# Reading an antibody interface with a gamma-glutamylcyclotransferase family protein

The target, a gamma-glutamylcyclotransferase family protein from Synechococcaceae: MFVYGSLKRGERFHHQLAGATFEGTAELQGLELYDLGPFPMAIANAQAETPVNGELYRLNAQQLQALDHFEGAPRLYQRTLHVLADCREAWVYLGTRQQVRFVRAIPSGCWRGSDRHQPAAREGQGNGQT

The starting binder, an antibody Fv with heavy and light variable domains: VH: QVQLQESGPGLVKPSETLSLTCTVSGFSVSDFNLHWVRQAPGKGLEWLGVIYDDGTTTYNTPFTSRLTISVDTSKNQFSLKLSSVTAADTAVYYCAREEALVISHWGQGTLVTVSS VL: EIVLTQSPDFQSVTPKEKVTITCRASQSLNYFLHWYQQKPDQSPKLLIKHIEALMSGIPSRFSGSGSGTDFTLTINSLEAEDAATYYCQQNHSGIPTFGQGTKLEIK

Computed backbone of the complex, before any changes:
């Protein structure tokens, strides 16, 4: 499983991968990344030039089914098989272009939960940006 | 500026078809997922269905045989037809626009009464 | 599909008090839980999207939290204008559903 958002180490929902084996960091080509606020969504684009950064995990069938439920697959995110540069196969949760049409892109291909909390001069409760 | 406005008959006879139109401005109906939601007097919100920007639809289970949602891109409108209405279909009907996977913009609502 | 149960159904509250409204889902959700405010004879208004993201123009006294099946809307210092019915809504799986609503009134 390749994860690029809130499932990554240090991110809000990393605990959903409890018991999975971490297999290192990776980059995936052919994806565009979008910022939905608390979480990102990637979509397929074979012409995308900037890779998406993420992490690889080894899952069993039960863990994969639990993640499908967590991600609202197949209706919200669709789990799609990708081949890495080293010929390993990885599952990735993707959205559609329709779902991100009005959403700001992340051209760097790197999403971090801390980045969405960029400080302003003053902010609402729970954000602590002042 | 985004606006949605419901229009149609406020009174519909039982067994007939309830027909409503949502006229929008500030955006194209072909670019967004568009929803219908209703609220019976003194009751909660009930989701009816969505038309996606590719023209496909999904309806709430009790309504699959009676509900049609369609788009008229030339008039920048989308519509609701609910066949075989009863007094239970009396409600305020809202059209709404989805943005980034959430319903964010609502029309003002129109009351439709089904009277015998 | 996913049933959302709000608590309380009704609450009479004093201005400047902290108000907490809960929303319990019949199955686990992720980010796809939202809060709406509806004043009498008005359309619903989106307050908070994706559990905790406050919409532009919404006062900072409103906040959202929760995970799994348990979610909370908090009004830290109630204002008279906050008298309304509040709905949680999910679009995580199946059809979108709303909670039954929580009506807040001013004492």
């Amino acid at each position: 499983m390749f994860v690029y958002g809130s499932l990554k180490r240090g991110e809000r929902f990393h605990h959903q991968l409890a018991g999975a084996t971490f297999e290192g960091t990776a980059e995936l080509q052919g994806l565009e990344l979008y910022d939905l606020g608390p979480f990102p969504m990637a979509i397929a684009n074979a012409q995308a030039e900037t890779p998406v950064n993420g992490e690889l995990y080894r899952l069993n069938a039960q863990q994969l089914q639990a993640l499908d439920h967590f991600e609202g697959a197949p209706r919200l995110y669709q789990r799609t098989l990708h081949v890495l540069a080293d010929c390993r196969e990885a599952w990735v949760y993707l959205g559609t272009r329709q779902q991100v049409r009005f959403v700001r892109a992340i051209p760097s291909g790197c999403w971090r939960g801390s980045d969405r909390h960029q400080p302003a001069a003053r902010e609402g409760q729970g954000n602590g940006q002042t | 500026q985004v606006q949605l406005q419901e229009s149609g008959p406020g009174l519909v006879k039982p067994s007939e078809t309830l027909s409503l139109t949502c006229t929008v401005s500030g955006f194209s109906v072909s670019d967004f997922n568009l929803h219908w939601v209703r609220q019976a007097p003194g009751k909660g919100l009930e989701w009816l269905g969505v038309i996606y920007d590719d023209g496909t639809t999904t309806y709430n289970t009790p309504f699959t045989s009676r509900l049609t949602i369609s788009v008229d891109t030339s008039k920048n409108q989308f519509s609701l037809k609910l066949s075989s209405v009863t007094a239970a279909d009396t409600a305020v009907y809202y059209c709404a626009r989805e943005e980034a996977l959430v319903i964010s913009h609502w029309g003002q609502g129109t009351l439709v009464t089904v009277s015998s | 599909e996913i049933v959302l149960t709000q608590s309380p159904d009704f609450q009479s509250v004093t201005p400047k008090e902290k108000v907490t409204i809960t929303c319990r889902a019949s199955q686990s959700l992720n980010y796809f839980l939202h809060w709406y405010q509806q004043k009498p004879d008005q359309s619903p208004k989106l307050l908070i999207k994706h559990i905790e993201a406050l919409m532009s123009g919404i006062p900072s006294r409103f906040s959202g939290s929760g995970s799994g099946t348990d979610f909370t809307l908090t009004i830290n210092s109630l204002e008279a204008e906050d008298a309304a019915t509040y709905y949680c809504q999910q679009n995580h799986s199946g059809i979108p559903t709303f909670g039954q609503g929580t009506k807040l009134e001013i004492k």

The target's site is mostly loops, with hydrophobic residues such as F13, P38, F39, L76 and F102 among the arginines R12, R75, R101 and R116. Helices add H69, F70, Q98 and Q99. At the start, the light chain covers target P38, F39 and their surroundings, while the heavy chain meets target Q98, Q99 and F102. Both reach target R75.

Every structure here, and every gain, loss or neutral effect, is computed rather than measured. Numbering is sequential along each chain. Each trial makes its swaps in the parent sequence, meaning the best design so far, and is judged against it.

Trial 1. What happens with heavy D31->F/N33->D, a pair of swaps in CDR-H1? Prediction: the variant is a poorer predicted binder, and the parent sequence stays. Heavy D31 only grazes target R101, whereas phenylalanine rests against it and adds a backbone hydrogen bond. Heavy position 33 has no lasting contact as either residue. The added contacts do not explain the decline, and neither swap can be blamed alone.

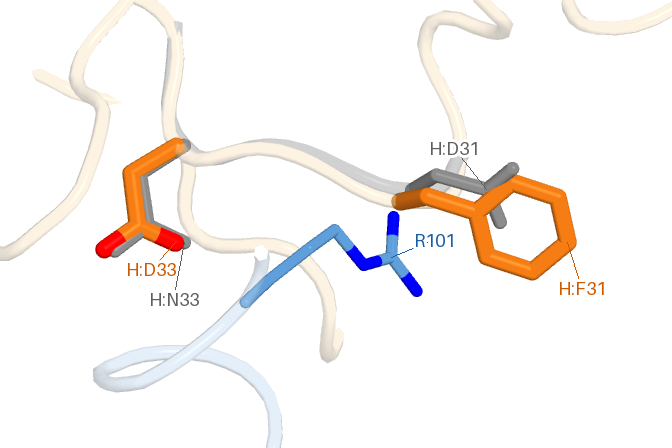
Heavy D31->F/N33->D near target R101, with the old binder laid onto the new pose, old side chains in gray, new ones in orange and target residues in blue. Each close-up shows one of several predicted models, with close polar atoms joined by dashes; a bond that most other predictions lack is treated as absent in the text.

Trial 2. How does the design respond to heavy L101->N/light N91->Y, which alters both CDR3 loops? Prediction: the pair is predicted to be damaging and is dropped. Heavy L101 lies against target Q99; asparagine hydrogen-bonds to it and touches target L76. Light position 91 loses its faint contact with target L76. The binder also shifts, and heavy Y52 settles against target R75, so the cause is hard to locate.

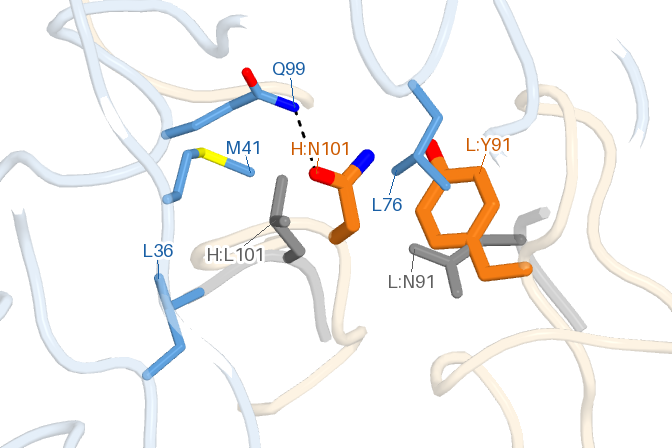
Heavy L101->N/light N91->Y with target L36, M41, L76 and Q99.

Trial 3. What does light Y31->D do in CDR-L1? Prediction: by the model, this variant is far less likely to bind, and it is discarded. The tyrosine hydrogen-bonds to target S6 and nestles among target S6, F13, P38 and F39. With aspartate, the binder cannot be placed reliably. A short, charged side chain probably covers this largely nonpolar patch poorly and is costly to remove from water.

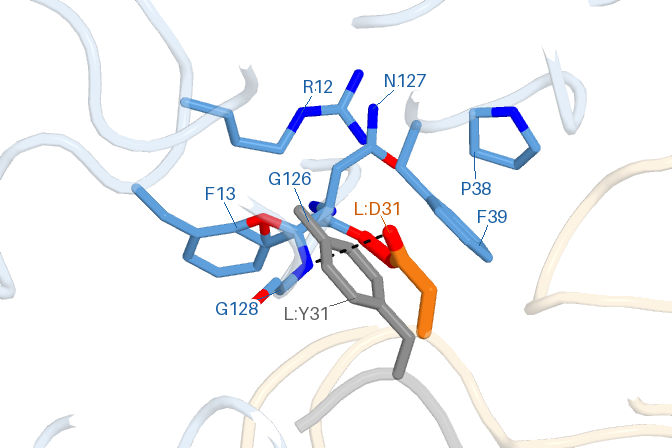
Light Y31->D with target residues including R12, F13, P38 and F39.

Trial 4. Next door, what follows from light F32->L? Prediction: the swap is predicted to be tolerated, with no clear gain, so the parent sequence keeps phenylalanine. Both side chains sit against target F39 and L76. This suggests that a hydrophobic group with enough reach can serve here without being aromatic.

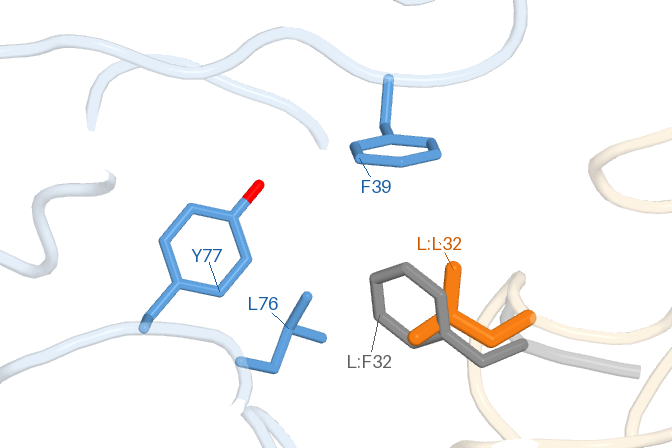
Light F32->L beside target F39, L76 and Y77.

Trial 5. What if CDR-H3 takes two glycines, through heavy A100->G/L101->G? Prediction: the result is a much poorer predicted binder and is not kept. In the parent sequence, heavy A100 brushes target L36, Q99 and V103, and heavy L101 leans on target Q99. The variant has no dependable bound arrangement. Glycine removes side chains and loosens the backbone, and either effect, at either position, could contribute.

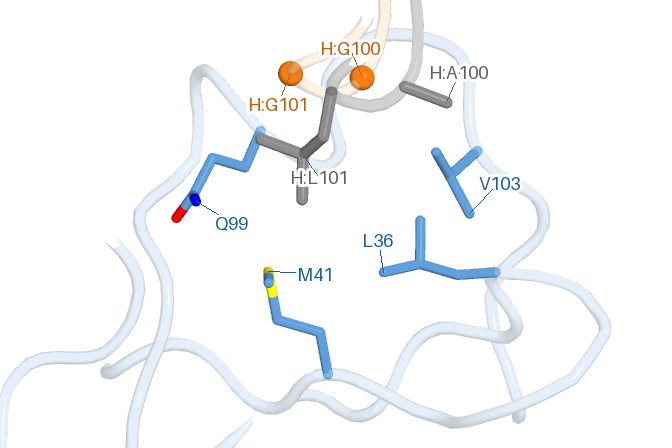
Heavy A100->G/L101->G with target L36, M41, Q99 and V103.

Trial 6. How does light Q27->N, which shortens an amide side chain in CDR-L1, fare? Prediction: the variant is about as likely to bind, by the model, and the parent sequence stands. A glancing contact with target H69 disappears, as does the hydrogen bond from heavy Y52 to target R75. Neither seems to contribute much.

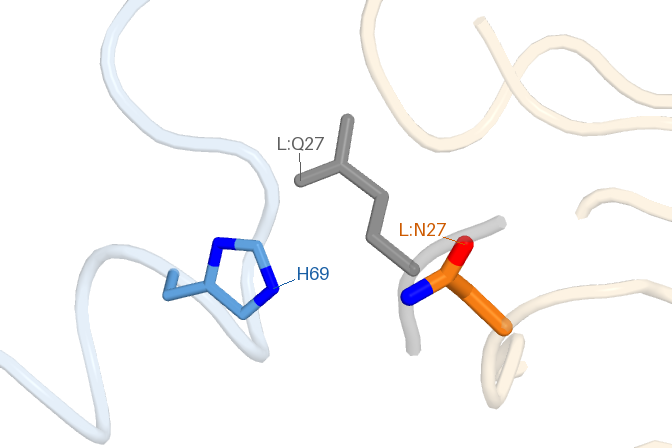
Light Q27->N near target H69.

Trial 7. What comes of heavy S104->L/light G94->S, in CDR-H3 and CDR-L3? Prediction: the pair is predicted to be advantageous, and both swaps enter the parent sequence. Light G94 makes a backbone hydrogen bond to target R75, whereas serine fits against that arginine. Heavy position 104 has no stable target contact before or after. Elsewhere, heavy E99 comes to rest on target F102, and heavy Y52 loses its hydrogen bond to target R75. The loops may be settling more favorably, but the credit cannot be divided between the swaps.

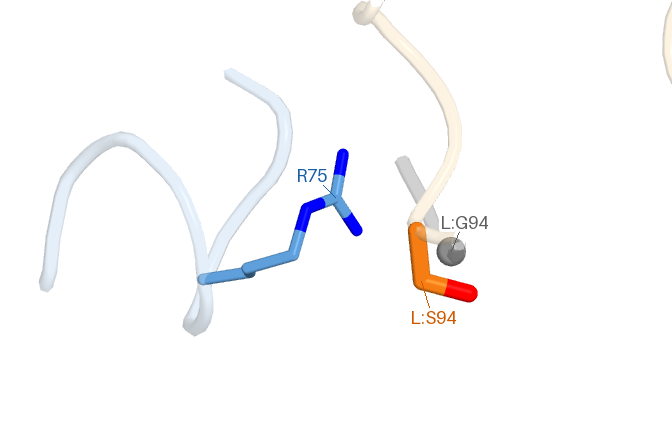
Light G94->S beside target R75.

Trial 8. What does heavy L101->N do on its own? Prediction: it gives a poorer predicted binder, so leucine stays. Asparagine maintains the contact with target Q99 and adds a hydrogen bond to it. An amide must give up bonds to water to enter an interface, and the new bond may not repay that cost and the loss of leucine's nonpolar surface. This reading also fits trials 2 and 5, which both remove the leucine.

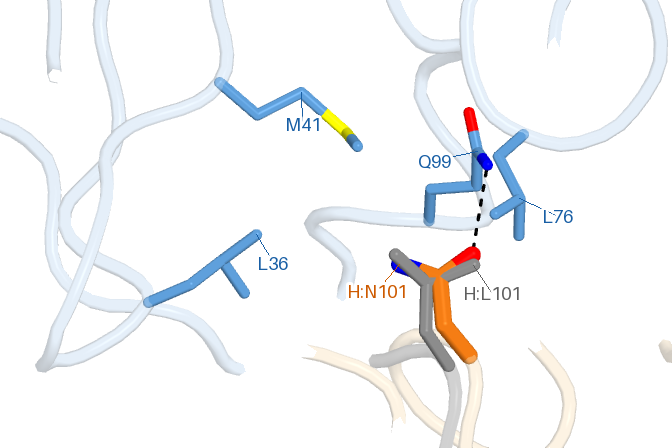
Heavy L101->N among target L36, M41, L76 and Q99.

Trial 9. What is the effect of more bulk in CDR-L2, with light A53->L? Prediction: the swap is predicted to be tolerated, though it is not carried forward. Alanine sits directly against target P38, while leucine only skims target L36, G37 and P38. The larger side chain apparently finds no snug place that would reward its size.

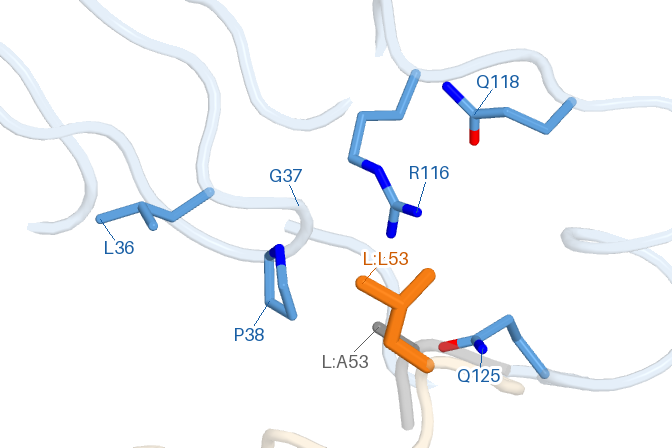
Light A53->L with target residues including L36, G37, P38 and R116.

Trial 10. How does heavy E99->H, in CDR-H3, compare with the parent sequence? Prediction: it is less likely to bind, by the model, and glutamate is retained. Both residues lie against target F102, so the contacts leave the result unexplained. Losing a negative charge near an arginine-rich site is one possible cause.

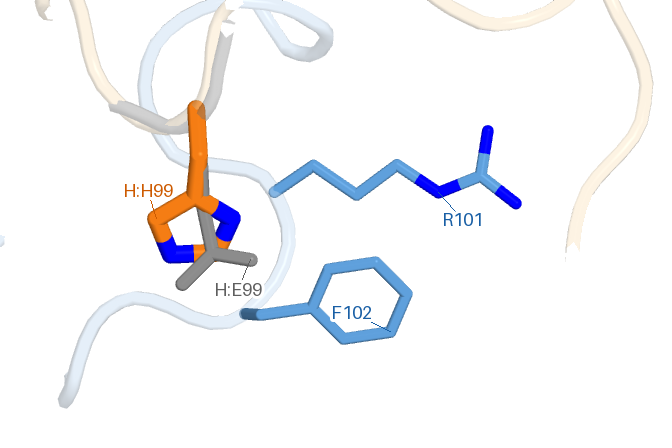
Heavy E99->H near target R101 and F102.

Trial 11. What about heavy N33->D/light S93->N, in CDR-H1 and CDR-L3? Prediction: this combination is predicted to be damaging and is set aside. Heavy position 33 stays in marginal contact with target Q98. Light S93 has a backbone hydrogen bond to target R75, which gives way to faint contacts with target R75 and L76. That loss may matter, but heavy N33->D also appears in the poorer variant of trial 1 and remains a suspect.

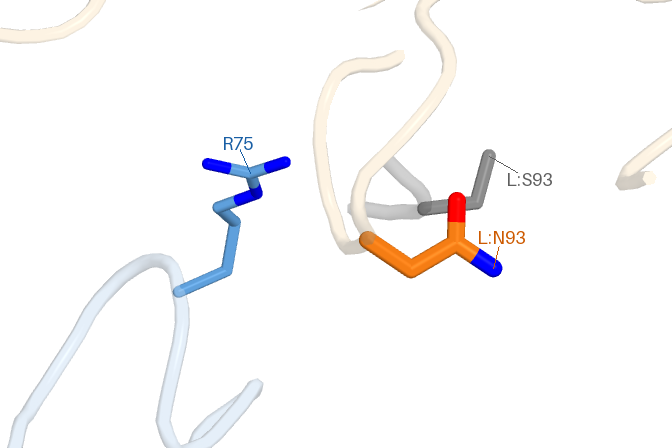
Light S93->N beside target R75.

Trial 12. Where do the conservative swaps light Y31->F/E52->D lead? Prediction: the variant is a comparable predicted binder, and the parent sequence is unchanged. Phenylalanine keeps the ring's contacts with target S6, R12, F13, P38 and F39, but lacks the hydrogen bond that tyrosine now makes to the backbone of target P38. In CDR-L2, light E52 touches target P38 and forms a salt bridge with target R12; aspartate pairs with target R116 instead. Read alongside trial 3, this suggests that the ring matters more than its hydroxyl, although the swaps could offset each other.

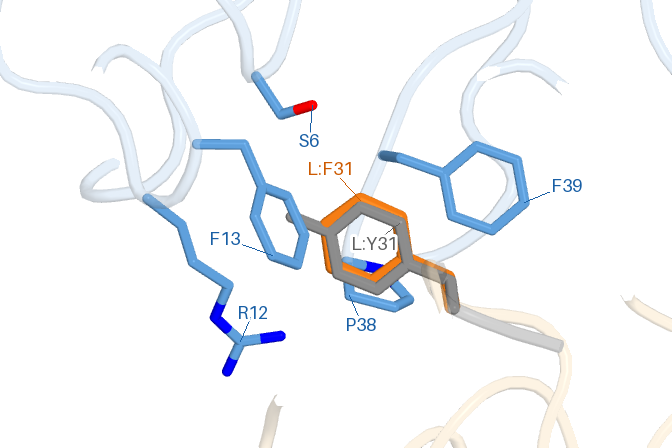
Light Y31->F among target S6, R12, F13, P38 and F39.

Trial 13. What does light F32->V bring to CDR-L1? Prediction: by the model, it makes binding less likely, and it is not adopted. Valine still meets target L76 but no longer reaches target F39, and light E52 comes away from target P38. Heavy L101 gains contacts with target F39 and L76, and heavy Y52 regains its hydrogen bond to target R75, evidently without making up the difference. Since leucine is tolerated at light position 32, valine is probably too short.

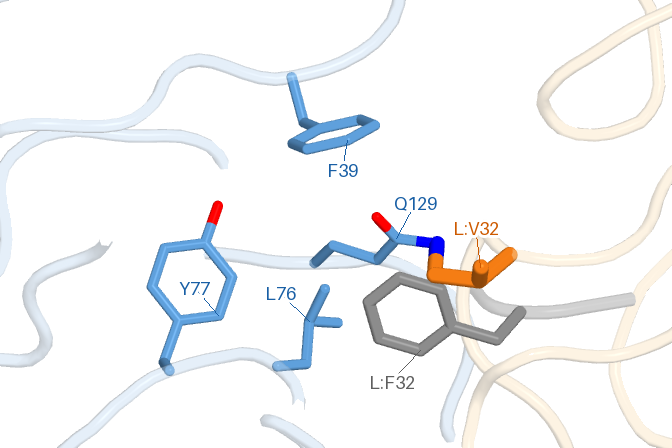
Light F32->V with target residues including F39, L76 and Y77.

Trial 14. How do light A53->S/N91->D, in CDR-L2 and CDR-L3, work out? Prediction: together they yield a poorer predicted binder, and neither is kept. Serine only brushes target G37 and P38, where alanine sits firmly against the proline. Light D91 makes a backbone hydrogen bond to target R75, replacing slight contacts with target R75 and L76. The looser fit at the proline or the cost of partly burying a charge could be responsible; the trial does not separate them.

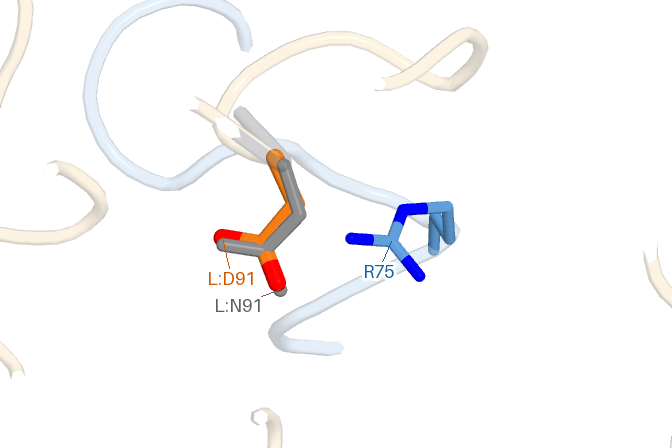
Light N91->D beside target R75.

Trial 15. What results from light L29->V, a smaller hydrophobic residue in CDR-L1? Prediction: the variant is a better predicted binder and becomes the parent sequence. Neither residue makes lasting contact with the target, so the contacts offer no explanation. Valine might influence the shape of the loop that presents light N30, Y31 and F32.

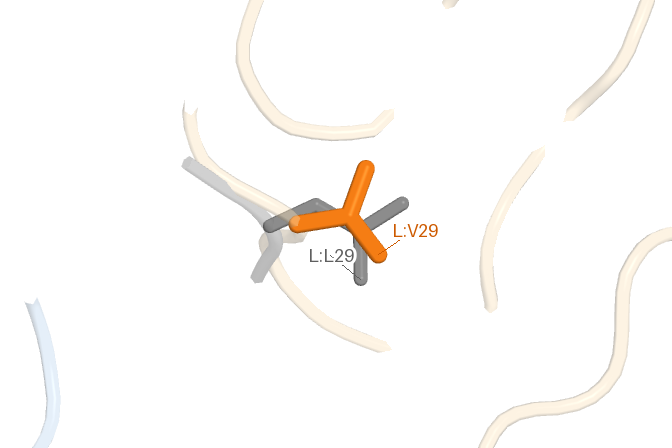
Light L29->V, with no target residue close enough to be drawn.

Trial 16. What happens when CDR-L2 and CDR-L3 each take a tyrosine, through light H50->Y/P96->Y? Prediction: the design is more likely to bind, by the model, and both swaps are carried forward. Light Y50 preserves histidine's contacts with target P38 and F39 and extends to target L36, while light A53 settles against target P38. Light Y96 grazes target R75, where proline has no persistent contact. Wider coverage of the hydrophobic loop is a plausible reason, though neither swap is tested alone.

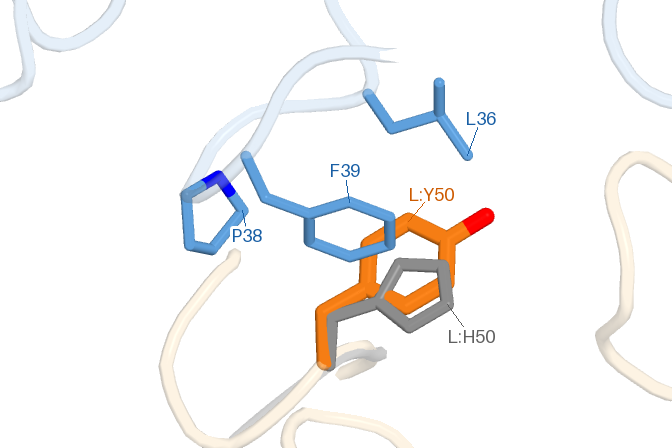
Light H50->Y with target L36, P38 and F39.

Trial 17. How does CDR-H3 respond to heavy A100->L? Prediction: the swap is predicted to be severely damaging, and alanine remains. Alanine lightly touches target Q99 and V103. Leucine presses against target V103, but heavy E99 loses target F102 and heavy L101 loses target Q99. The extra bulk probably pushes its neighbors off the surface.

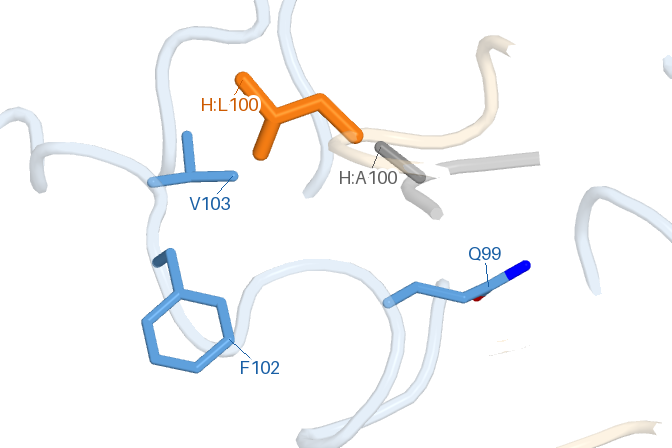
Heavy A100->L near target Q99, F102 and V103.

The best design overall comes from trial 16 and is a far better predicted binder than the start. It carries heavy S104->L and light L29->V/H50->Y/G94->S/P96->Y.

Its sequence: VH: QVQLQESGPGLVKPSETLSLTCTVSGFSVSDFNLHWVRQAPGKGLEWLGVIYDDGTTTYNTPFTSRLTISVDTSKNQFSLKLSSVTAADTAVYYCAREEALVILHWGQGTLVTVSS VL: EIVLTQSPDFQSVTPKEKVTITCRASQSVNYFLHWYQQKPDQSPKLLIKYIEALMSGIPSRFSGSGSGTDFTLTINSLEAEDAATYYCQQNHSSIYTFGQGTKLEIK

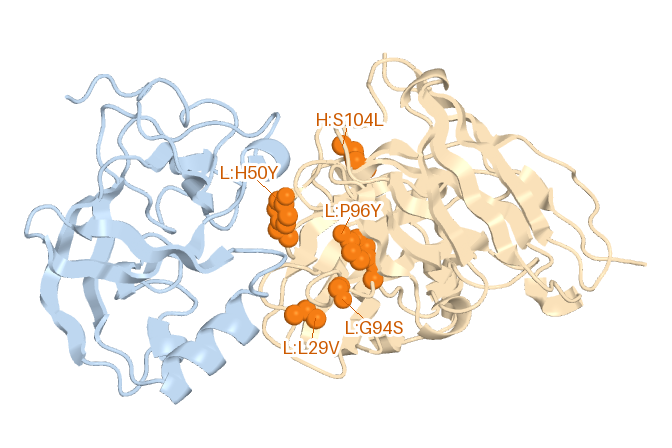
The whole final complex, with the target in pale blue, the binder in pale orange and side chains that differ from the start as orange spheres.

What, then, does this target want from a binder? The predictions favor broad hydrophobic cover around target P38 and F39: an aromatic ring at light 31, phenylalanine or leucine at light 32, and tyrosine at light 50, supported together with tyrosine at light 96. Alanine or leucine serves at light 53, and valine is preferred to leucine at light 29. In CDR-H3, they favor glutamate at heavy 99 against target F102, a small alanine at heavy 100, and a nonpolar leucine at heavy 101 against target L76 and Q99. Heavy L104 and light S94 are favored as a pair.

Polar contacts complete the final modelled interface. Acidic side chains meet arginines, light E52 with target R12 and R116, and heavy D31 with target R101. The backbone of light 91 to 93 hydrogen-bonds to target R75, and light N30 and H92, never varied here, bond to the target's backbone around F70.

The predictions argue against aspartate at light 31, valine at light 32, histidine at heavy 99, leucine at heavy 100, asparagine at heavy 101, and glycines at heavy 100 and 101 together. Aspartate at heavy 33 and replacements at light 91 deserve caution, though they appear only in paired swaps. An added hydrogen bond or contact is not enough by itself, so weigh it against what the old side chain and its neighbors already provide.